The target was odorant-binding protein 4 from Acrididae.

Target sequence: MFYFYALTFCCLLWLLFHCSVNCSDINIWRECNETYPVPDATLISFRNNGSIPDENNITARCFTDCYGKKTNMLTSDGSFNWTTLEHILSNFKMKHTAMDVLGKCRKDPSDDECMQSYLSLKCVAETILSLINAR

Starting minibinder: ETKVERILKKIGMSEEKFERIVDHMPPPDGLDEDSEEGRQKRILAALFMINRILGMMPEDALKDIAELQ

Structure prediction before any mutation:
Amino acid sequence: MFYFYALTFCCLLWLLFHCSVNCSDINIWRECNETYPVPDATLISFRNNGSIPDENNITARCFTDCYGKKTNMLTSDGSFNWTTLEHILSNFKMKHTAMDVLGKCRKDPSDDECMQSYLSLKCVAETILSLINAR
Amino acid sequence: ETKVERILKKIGMSEEKFERIVDHMPPPDGLDEDSEEGRQKRILAALFMINRILGMMPEDALKDIAELQ
Repeated sequence: MFYFYALTFCCLLWLLFHCSVNCSDINIWRECNETYPVPDATLISFRNNGSIPDENNITARCFTDCYGKKTNMLTSDGSFNWTTLEHILSNFKMKHTAMDVLGKCRKDPSDDECMQSYLSLKCVAETILSLINAR
Repeated sequence: ETKVERILKKIGMSEEKFERIVDHMPPPDGLDEDSEEGRQKRILAALFMINRILGMMPEDALKDIAELQ
């Protein structure tokens, strides 16, 4: 009995020790990619341009929905989690400018599957890319 | 090839764009911006913001970032 609890506790410590912020993100990425497989080129396009190559691709939109919700970037309705955004931007020199611009991102719900989540994340990515390119 | 260069290749981001992002990341309080520790912290903050805002780094890039910490 006691050794079973000790072994279980040691396994949990191993998981917690290896589960840094980046380790949690690895699990989230894997879970979302298993459910909504996306090619690397799609994610590269999003990182560089703020958008996926084909916005009609439901699988790609739903990958962004899955990832955004599991990382708490999005609330359950696909709108921004403002507390999470403020935390992520806490070390960004243009935090206040970014938060002001992000306040203008549209909240209008979409009937298209995962579209509201995708458009929310697109607005954030485009805002940040615009600010860093402006210098 | 540095670890950062390897990460940037895996995520498809140019060094120029990455440096622009790092330029917008001040060091934590009490660290010199140009010290080795200060710059390392700025790089990690930039990679974290890229992952959350610009999105969804693949698993092998995230593993490389974990090795920087």

All structures and outcomes described here were predicted by computation, and none was measured.

## Candidate 1

The starting binder, the first parent, received I50V, L54I and L62D. Its I50 grazed target R47, loop residue L54 lay against target R47, A125 and L129, and L62 touched target D25 and I26.

With these mutations the complex was predicted to be less stable, and they were dropped. Binder I54 lost target L129 and a backbone hydrogen bond to R47, while V50 and D62 found no steady partner. Binder R52 also lost its salt bridge to target D25. Poorer packing and an acid placed near D25 may both have contributed.

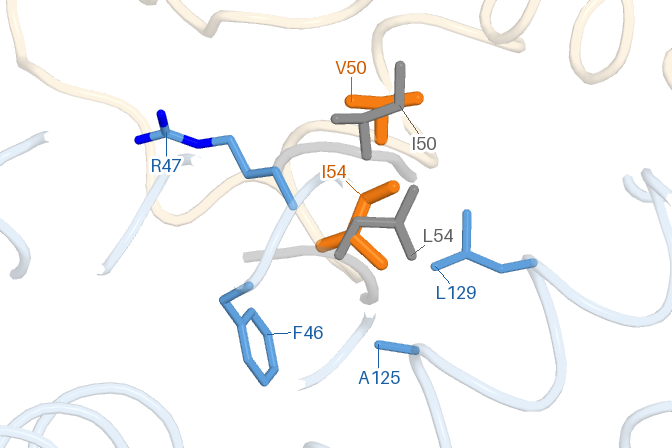
Binder mutations L54I and I50V near target R47, A125 and L129, with old side chains gray, new ones orange and target residues blue. The close-ups each come from a single predicted structure, whose polar contacts are dashed; the text follows the consensus of the predictions, so the two can differ.

## Candidate 2

Next came K17L in helix 2 and the loop mutations M25F and M57F. Binder K17 had hydrogen-bonded to target N48, M25 had rested on target N91 and F92, and the M57 backbone had bonded to target W29.

Introducing them raised predicted binding, making this the parent. Binder L17 met target L129, F25 kept methionine's partners, and F57 lay against target R47. Binder M49 also reached target I88 and L89. Broader nonpolar contact probably outweighed the lost hydrogen bonds, though no single mutation could be credited.

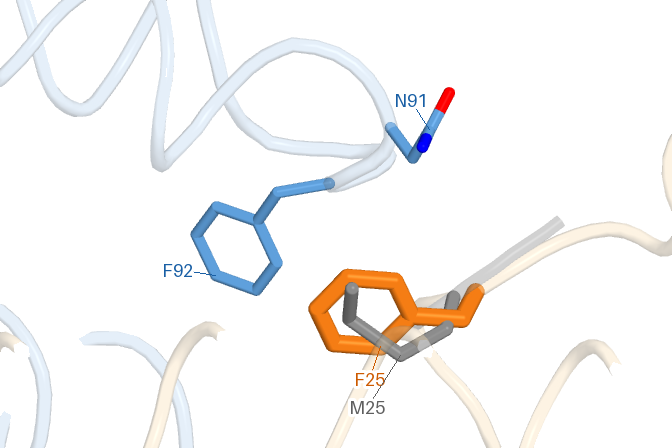
Binder M25F beside target N91 and F92.

## Candidate 3

R20I replaced a helix 2 arginine that touched target I132 and hydrogen-bonded to N133. In helix 3, F48V removed a ring resting on target I88.

Incorporating both reduced expected affinity, so the parent stayed. Binder I20 still touched I132 but could not supply the hydrogen bond, and the shorter V48 no longer reached I88. Either loss could have mattered.

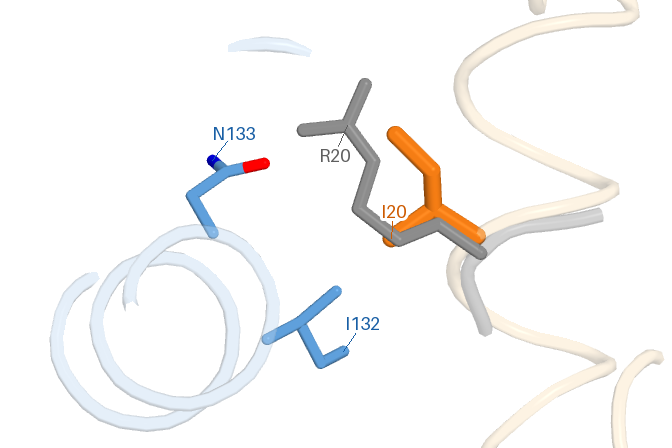
Binder R20I beside target I132 and N133.

## Candidate 4

E33R and M56G altered two loops. Binder E33 had no steady target contact, whereas M56 nestled among target L43, F46, F63, T64 and Y67.

This binder outperformed the parent in modelled binding and replaced it. Its G56 kept only a backbone hydrogen bond to target R47, and R33 remained unengaged. Binder H24 gained packing against target K93, and M49 against target I128, while some other contacts disappeared. The contacts did not readily explain the gain; glycine may have relaxed the loop, but an effect of the charge reversal could not be excluded.

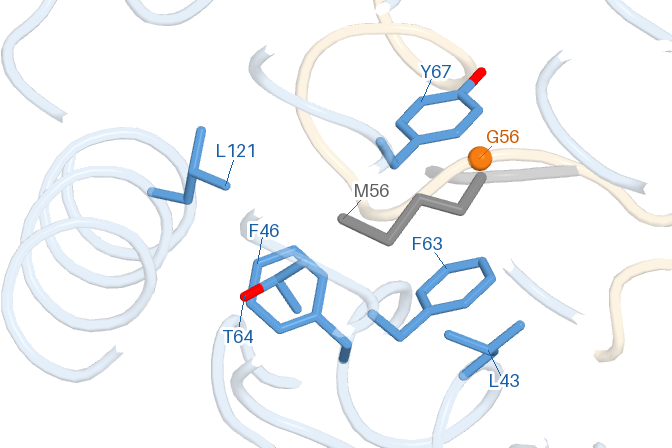
Binder M56G amid target L43, F46, F63, T64 and Y67.

## Candidate 5

G55Y and P58I fell in the loop between helices 3 and 4. Binder G55 had skimmed target L43, F46, F63 and Y67, and P58 had rested on target W29.

The computed verdict was reduced binding, and neither was kept. Yet binder Y55 packed among target F46, F63, T64, Y67 and L121 and hydrogen-bonded to T64, while I58 added target D40. Glycine and proline have unusual backbone preferences, and losing them perhaps cost more than the new contacts repaid.

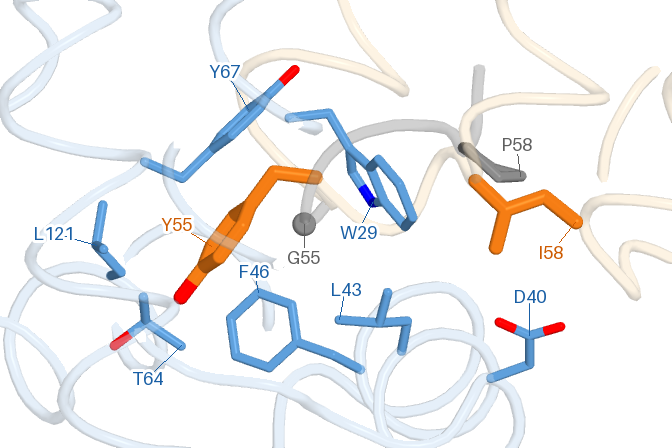
Binder G55Y and P58I with target W29, D40, F46, T64, Y67 and L121.

## Candidate 6

This candidate combined I11V in helix 1 with A45L and N51D in helix 3. Binder I11 had engaged target R47, A45 had brushed target N91, and N51 had hydrogen-bonded to target Y67.

The resulting complex was modelled as less stable and was set aside. Binder V11 and D51 preserved the old contacts, and L45 settled against N91. However, D51 put a negative charge near target D25, making repulsion a plausible cause.

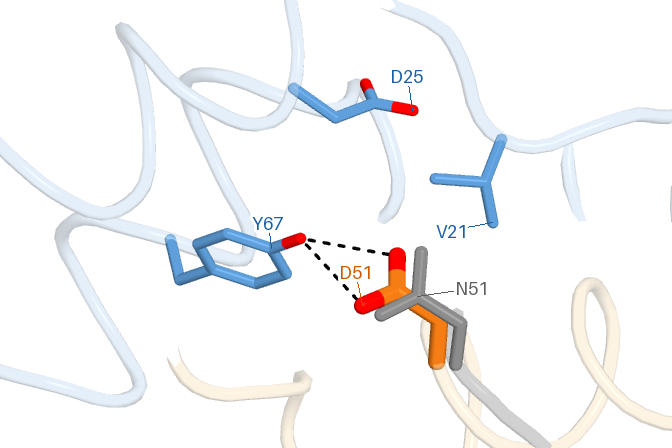
Binder N51D near target V21, D25 and Y67.

## Candidate 7

F25R and F48M replaced two binder rings, the first lying on target N91 and F92, the second on target I88.

Introducing the pair lowered predicted binding sharply, and the parent was retained. Both new side chains merely grazed the target, and binder M49 and I53 lost target L89. Charged arginine probably suited the surface around F92 poorly, and the neighboring hydrophobic cluster appeared to loosen.

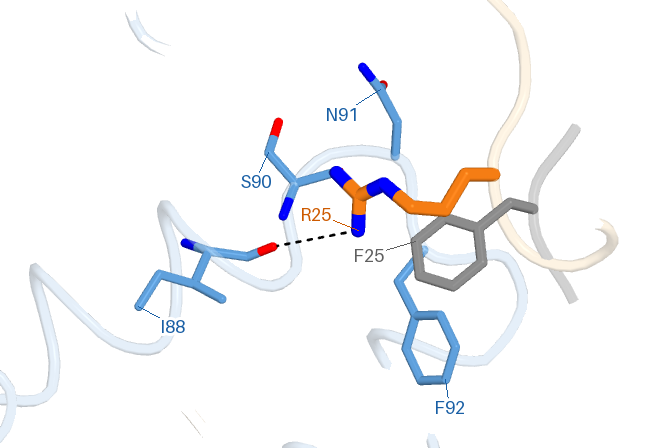
Binder F25R near target I88, N91 and F92.

## Candidate 8

The mutations were G12T, R20H and F48N. The binder's loop residue G12 had bonded through its backbone to target N48, R20 had engaged target I132 and N133, and F48 had covered target I88.

Incorporating them greatly reduced expected affinity, and none was carried forward. Binder T12 kept its bond and added target I44, but the histidine lost N133 and scarcely reached I132, and the asparagine left I88. These shorter replacements likely surrendered more than threonine added.

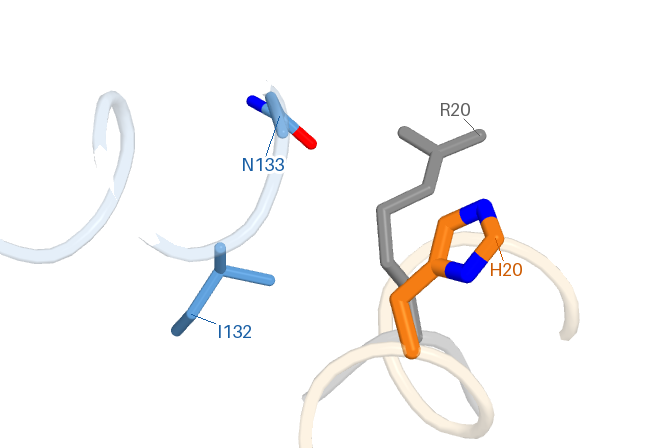
Binder R20H beside target I132 and N133.

## Candidate 9

I11V and L54V shortened two binder side chains that touched target R47. L54 had also reached target A125 and L129.

This binder fell behind the parent in predicted binding and was discarded. Its V11 kept isoleucine's contacts, but V54 retained only R47. As with isoleucine earlier, a side chain branched close to the backbone seemed unable to span this patch from position 54.

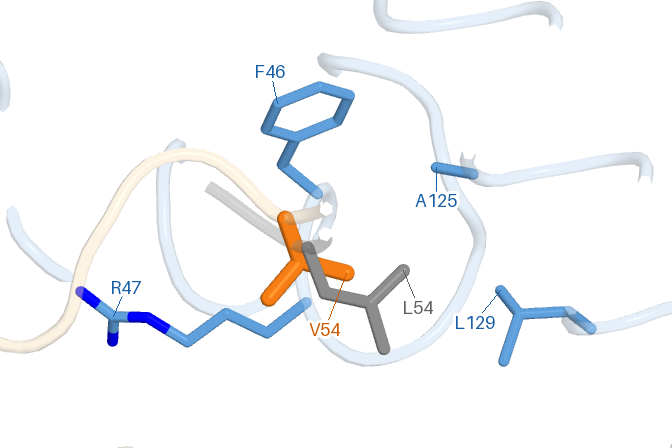
Binder L54V near target R47, A125 and L129.

## Candidate 10

F25D and P58L changed the binder ring lying on target N91 and F92 and the proline against target W29.

The predicted verdict was greatly reduced binding, so the parent stood. No reliable arrangement of the complex emerged, leaving no contacts to interpret. Stripping water from aspartate beside an aromatic surface would be costly, but that explanation remained conjecture.

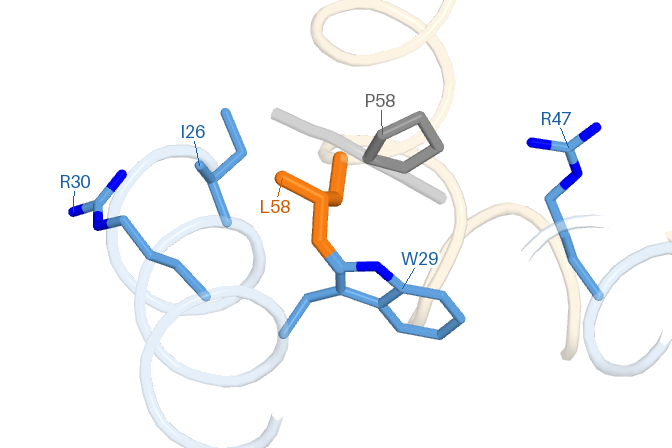
Binder P58L with target I26, W29, R30 and R47.

## Candidate 11

The reversion L17K accompanied A45M and F57L. Binder L17 had touched target N48 and L129, A45 had grazed target N91, and F57 had leaned on target R47.

The complex was predicted to be about as stable as before, and the parent remained. Binder K17 recovered its hydrogen bonds to N48, M45 reached N91, and L57 stayed on R47. These positions appeared tolerant, although opposing effects could have cancelled.

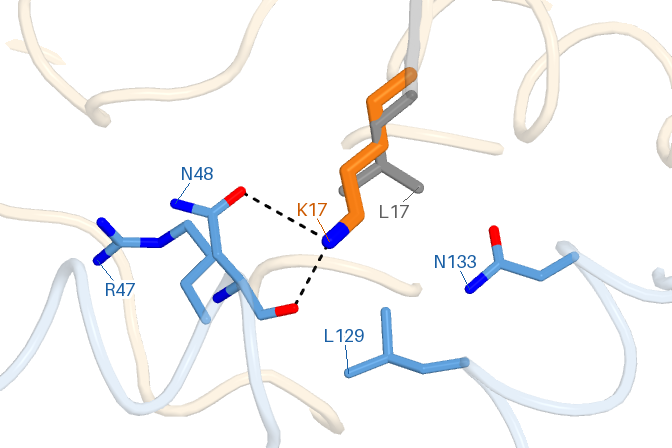
Binder L17K near target N48 and L129.

## Candidate 12

I53E, G56P and F57I altered the end of helix 3 and the following loop. Binder I53 had sat among target I88, L89 and I128, while G56 and F57 had engaged target R47.

Introducing these lowered computed binding substantially, and they were rejected. Binder E53 lost L89, P56 pressed against target W29, L43, F63 and Y67, and I57 hardly met R47. A charge among hydrophobic residues was a likely penalty, possibly compounded by proline restricting the loop.

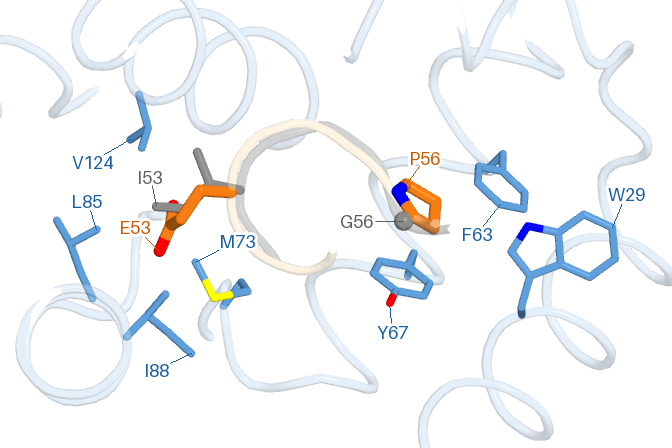
Binder I53E and G56P with target W29, F63, Y67 and I88.

## Candidate 13

F48Y joined the reversions F25M and G56M. Binder F48 had touched target I88, F25 had covered target N91 and F92, and G56 had bonded to target R47.

Incorporating them reduced modelled affinity, leaving the parent in place. Binder Y48 and M25 kept the same partners, and M56 regained its pocket around target F63. However, the H24 and M49 packing that the binder had gained in candidate 4 vanished, suggesting that filling this pocket compromised the fit elsewhere.

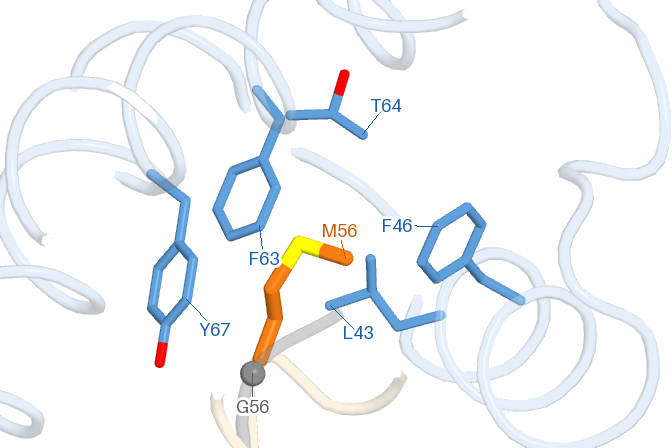
Binder G56M amid target L43, F46, F63, T64 and Y67.

## Candidate 14

M49L changed a helix 3 residue spanning target I88, L89, F92 and I128, and P58L replaced the proline on target W29.

This binder underperformed the parent in predicted binding and was not adopted. Its L49 retained only F92, although L58 added target D40. Methionine's long, flexible chain probably reached where leucine could not, but losing proline may also have hurt.

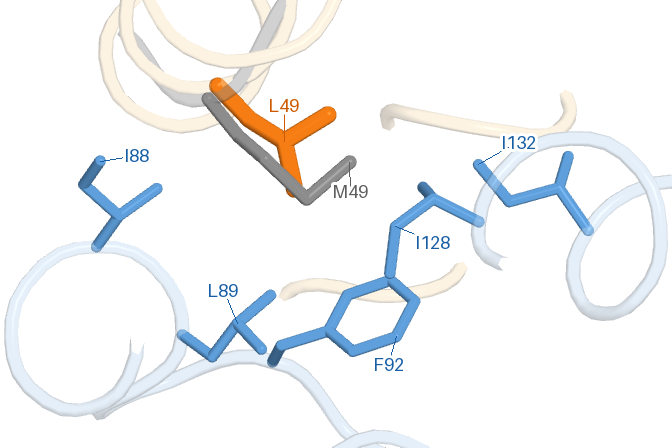
Binder M49L among target I88, L89, F92 and I128.

## Candidate 15

R20F replaced the binder arginine engaging target I132 and N133, and G56D replaced the glycine bonded to target R47.

The computed verdict was much weaker binding, and both were dropped. Binder F20 only brushed I132, D56 lay against target F63 and Y67, and the hydrogen bonds from both positions disappeared. The aromatic pocket probably offered the carboxylate little compensation for lost water.

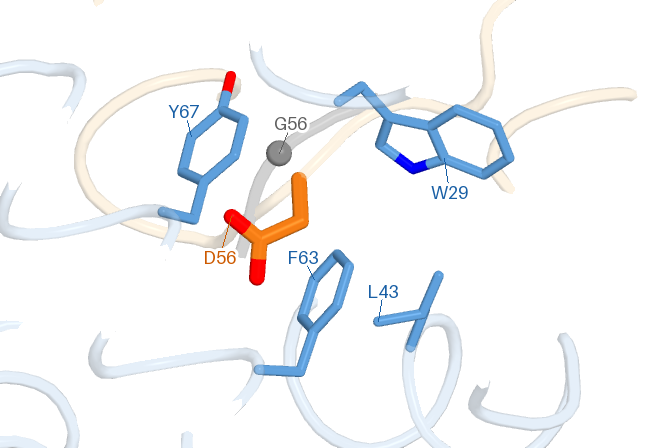
Binder G56D near target F63 and Y67.

## Candidate 16

H24Q, F48Q and L54F came together. In helix 2, binder H24 had touched target F92, K93, M94 and I132. F48 had met target I88, and L54 had spanned target R47, A125 and L129.

The modelled complex was about as stable as before, so the parent was kept. Binder Q24 preserved a backbone hydrogen bond with K93 but lost I132, Q48 disengaged, and F54 added target F46. The larger ring may have offset the losses, or those contacts may have mattered little.

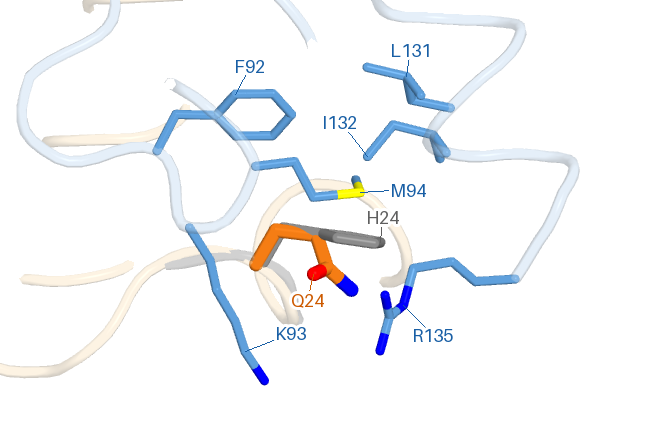
Binder H24Q near target F92, K93, M94 and I132.

## What the predictions favored

The best design was candidate 4, which carried K17L, M25F, E33R, M56G and M57F. It was predicted to bind better than the starting binder, with a confidently modelled interface.

Final sequence: ETKVERILKKIGMSEELFERIVDHFPPPDGLDRDSEEGRQKRILAALFMINRILGGFPEDALKDIAELQ

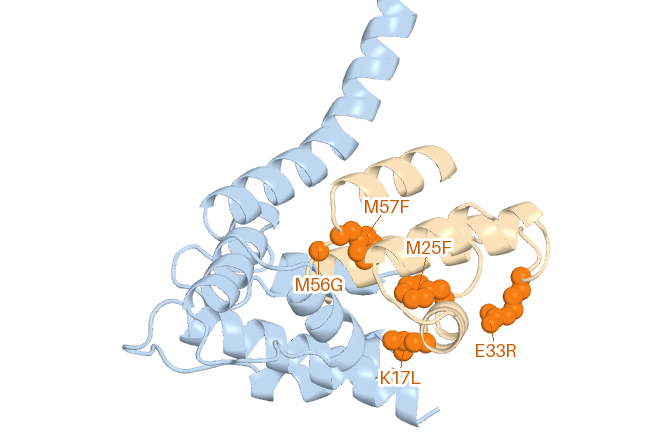
The final complex, with the target pale blue, the binder pale orange and side chains differing from the start as orange spheres.

The predictions favored a hydrophobic center: flexible M49 and nonpolar I53 on the binder against target I88, L89 and I128, with binder F25 on target F92. Binder position 54 needed the reach of leucine or phenylalanine to meet target L129. Around this center, the favored binder used R20 against target I132 and N133, backbone hydrogen bonds to target R47, N48 and K93, and salt bridges from R52 and E59 to target D25 and R30, respectively.

Because mutations came in groups, individual preferences remained inferences. The binder loop fared best with G55, G56 and P58, even though bulkier residues made more contact. Positions 17 and 57 seemed adaptable, and F48 was the safer choice without being indispensable. The predictions argued against charges at binder positions 25, 53 and 56, acids near target D25, and replacements that fell short of the hydrophobic surface.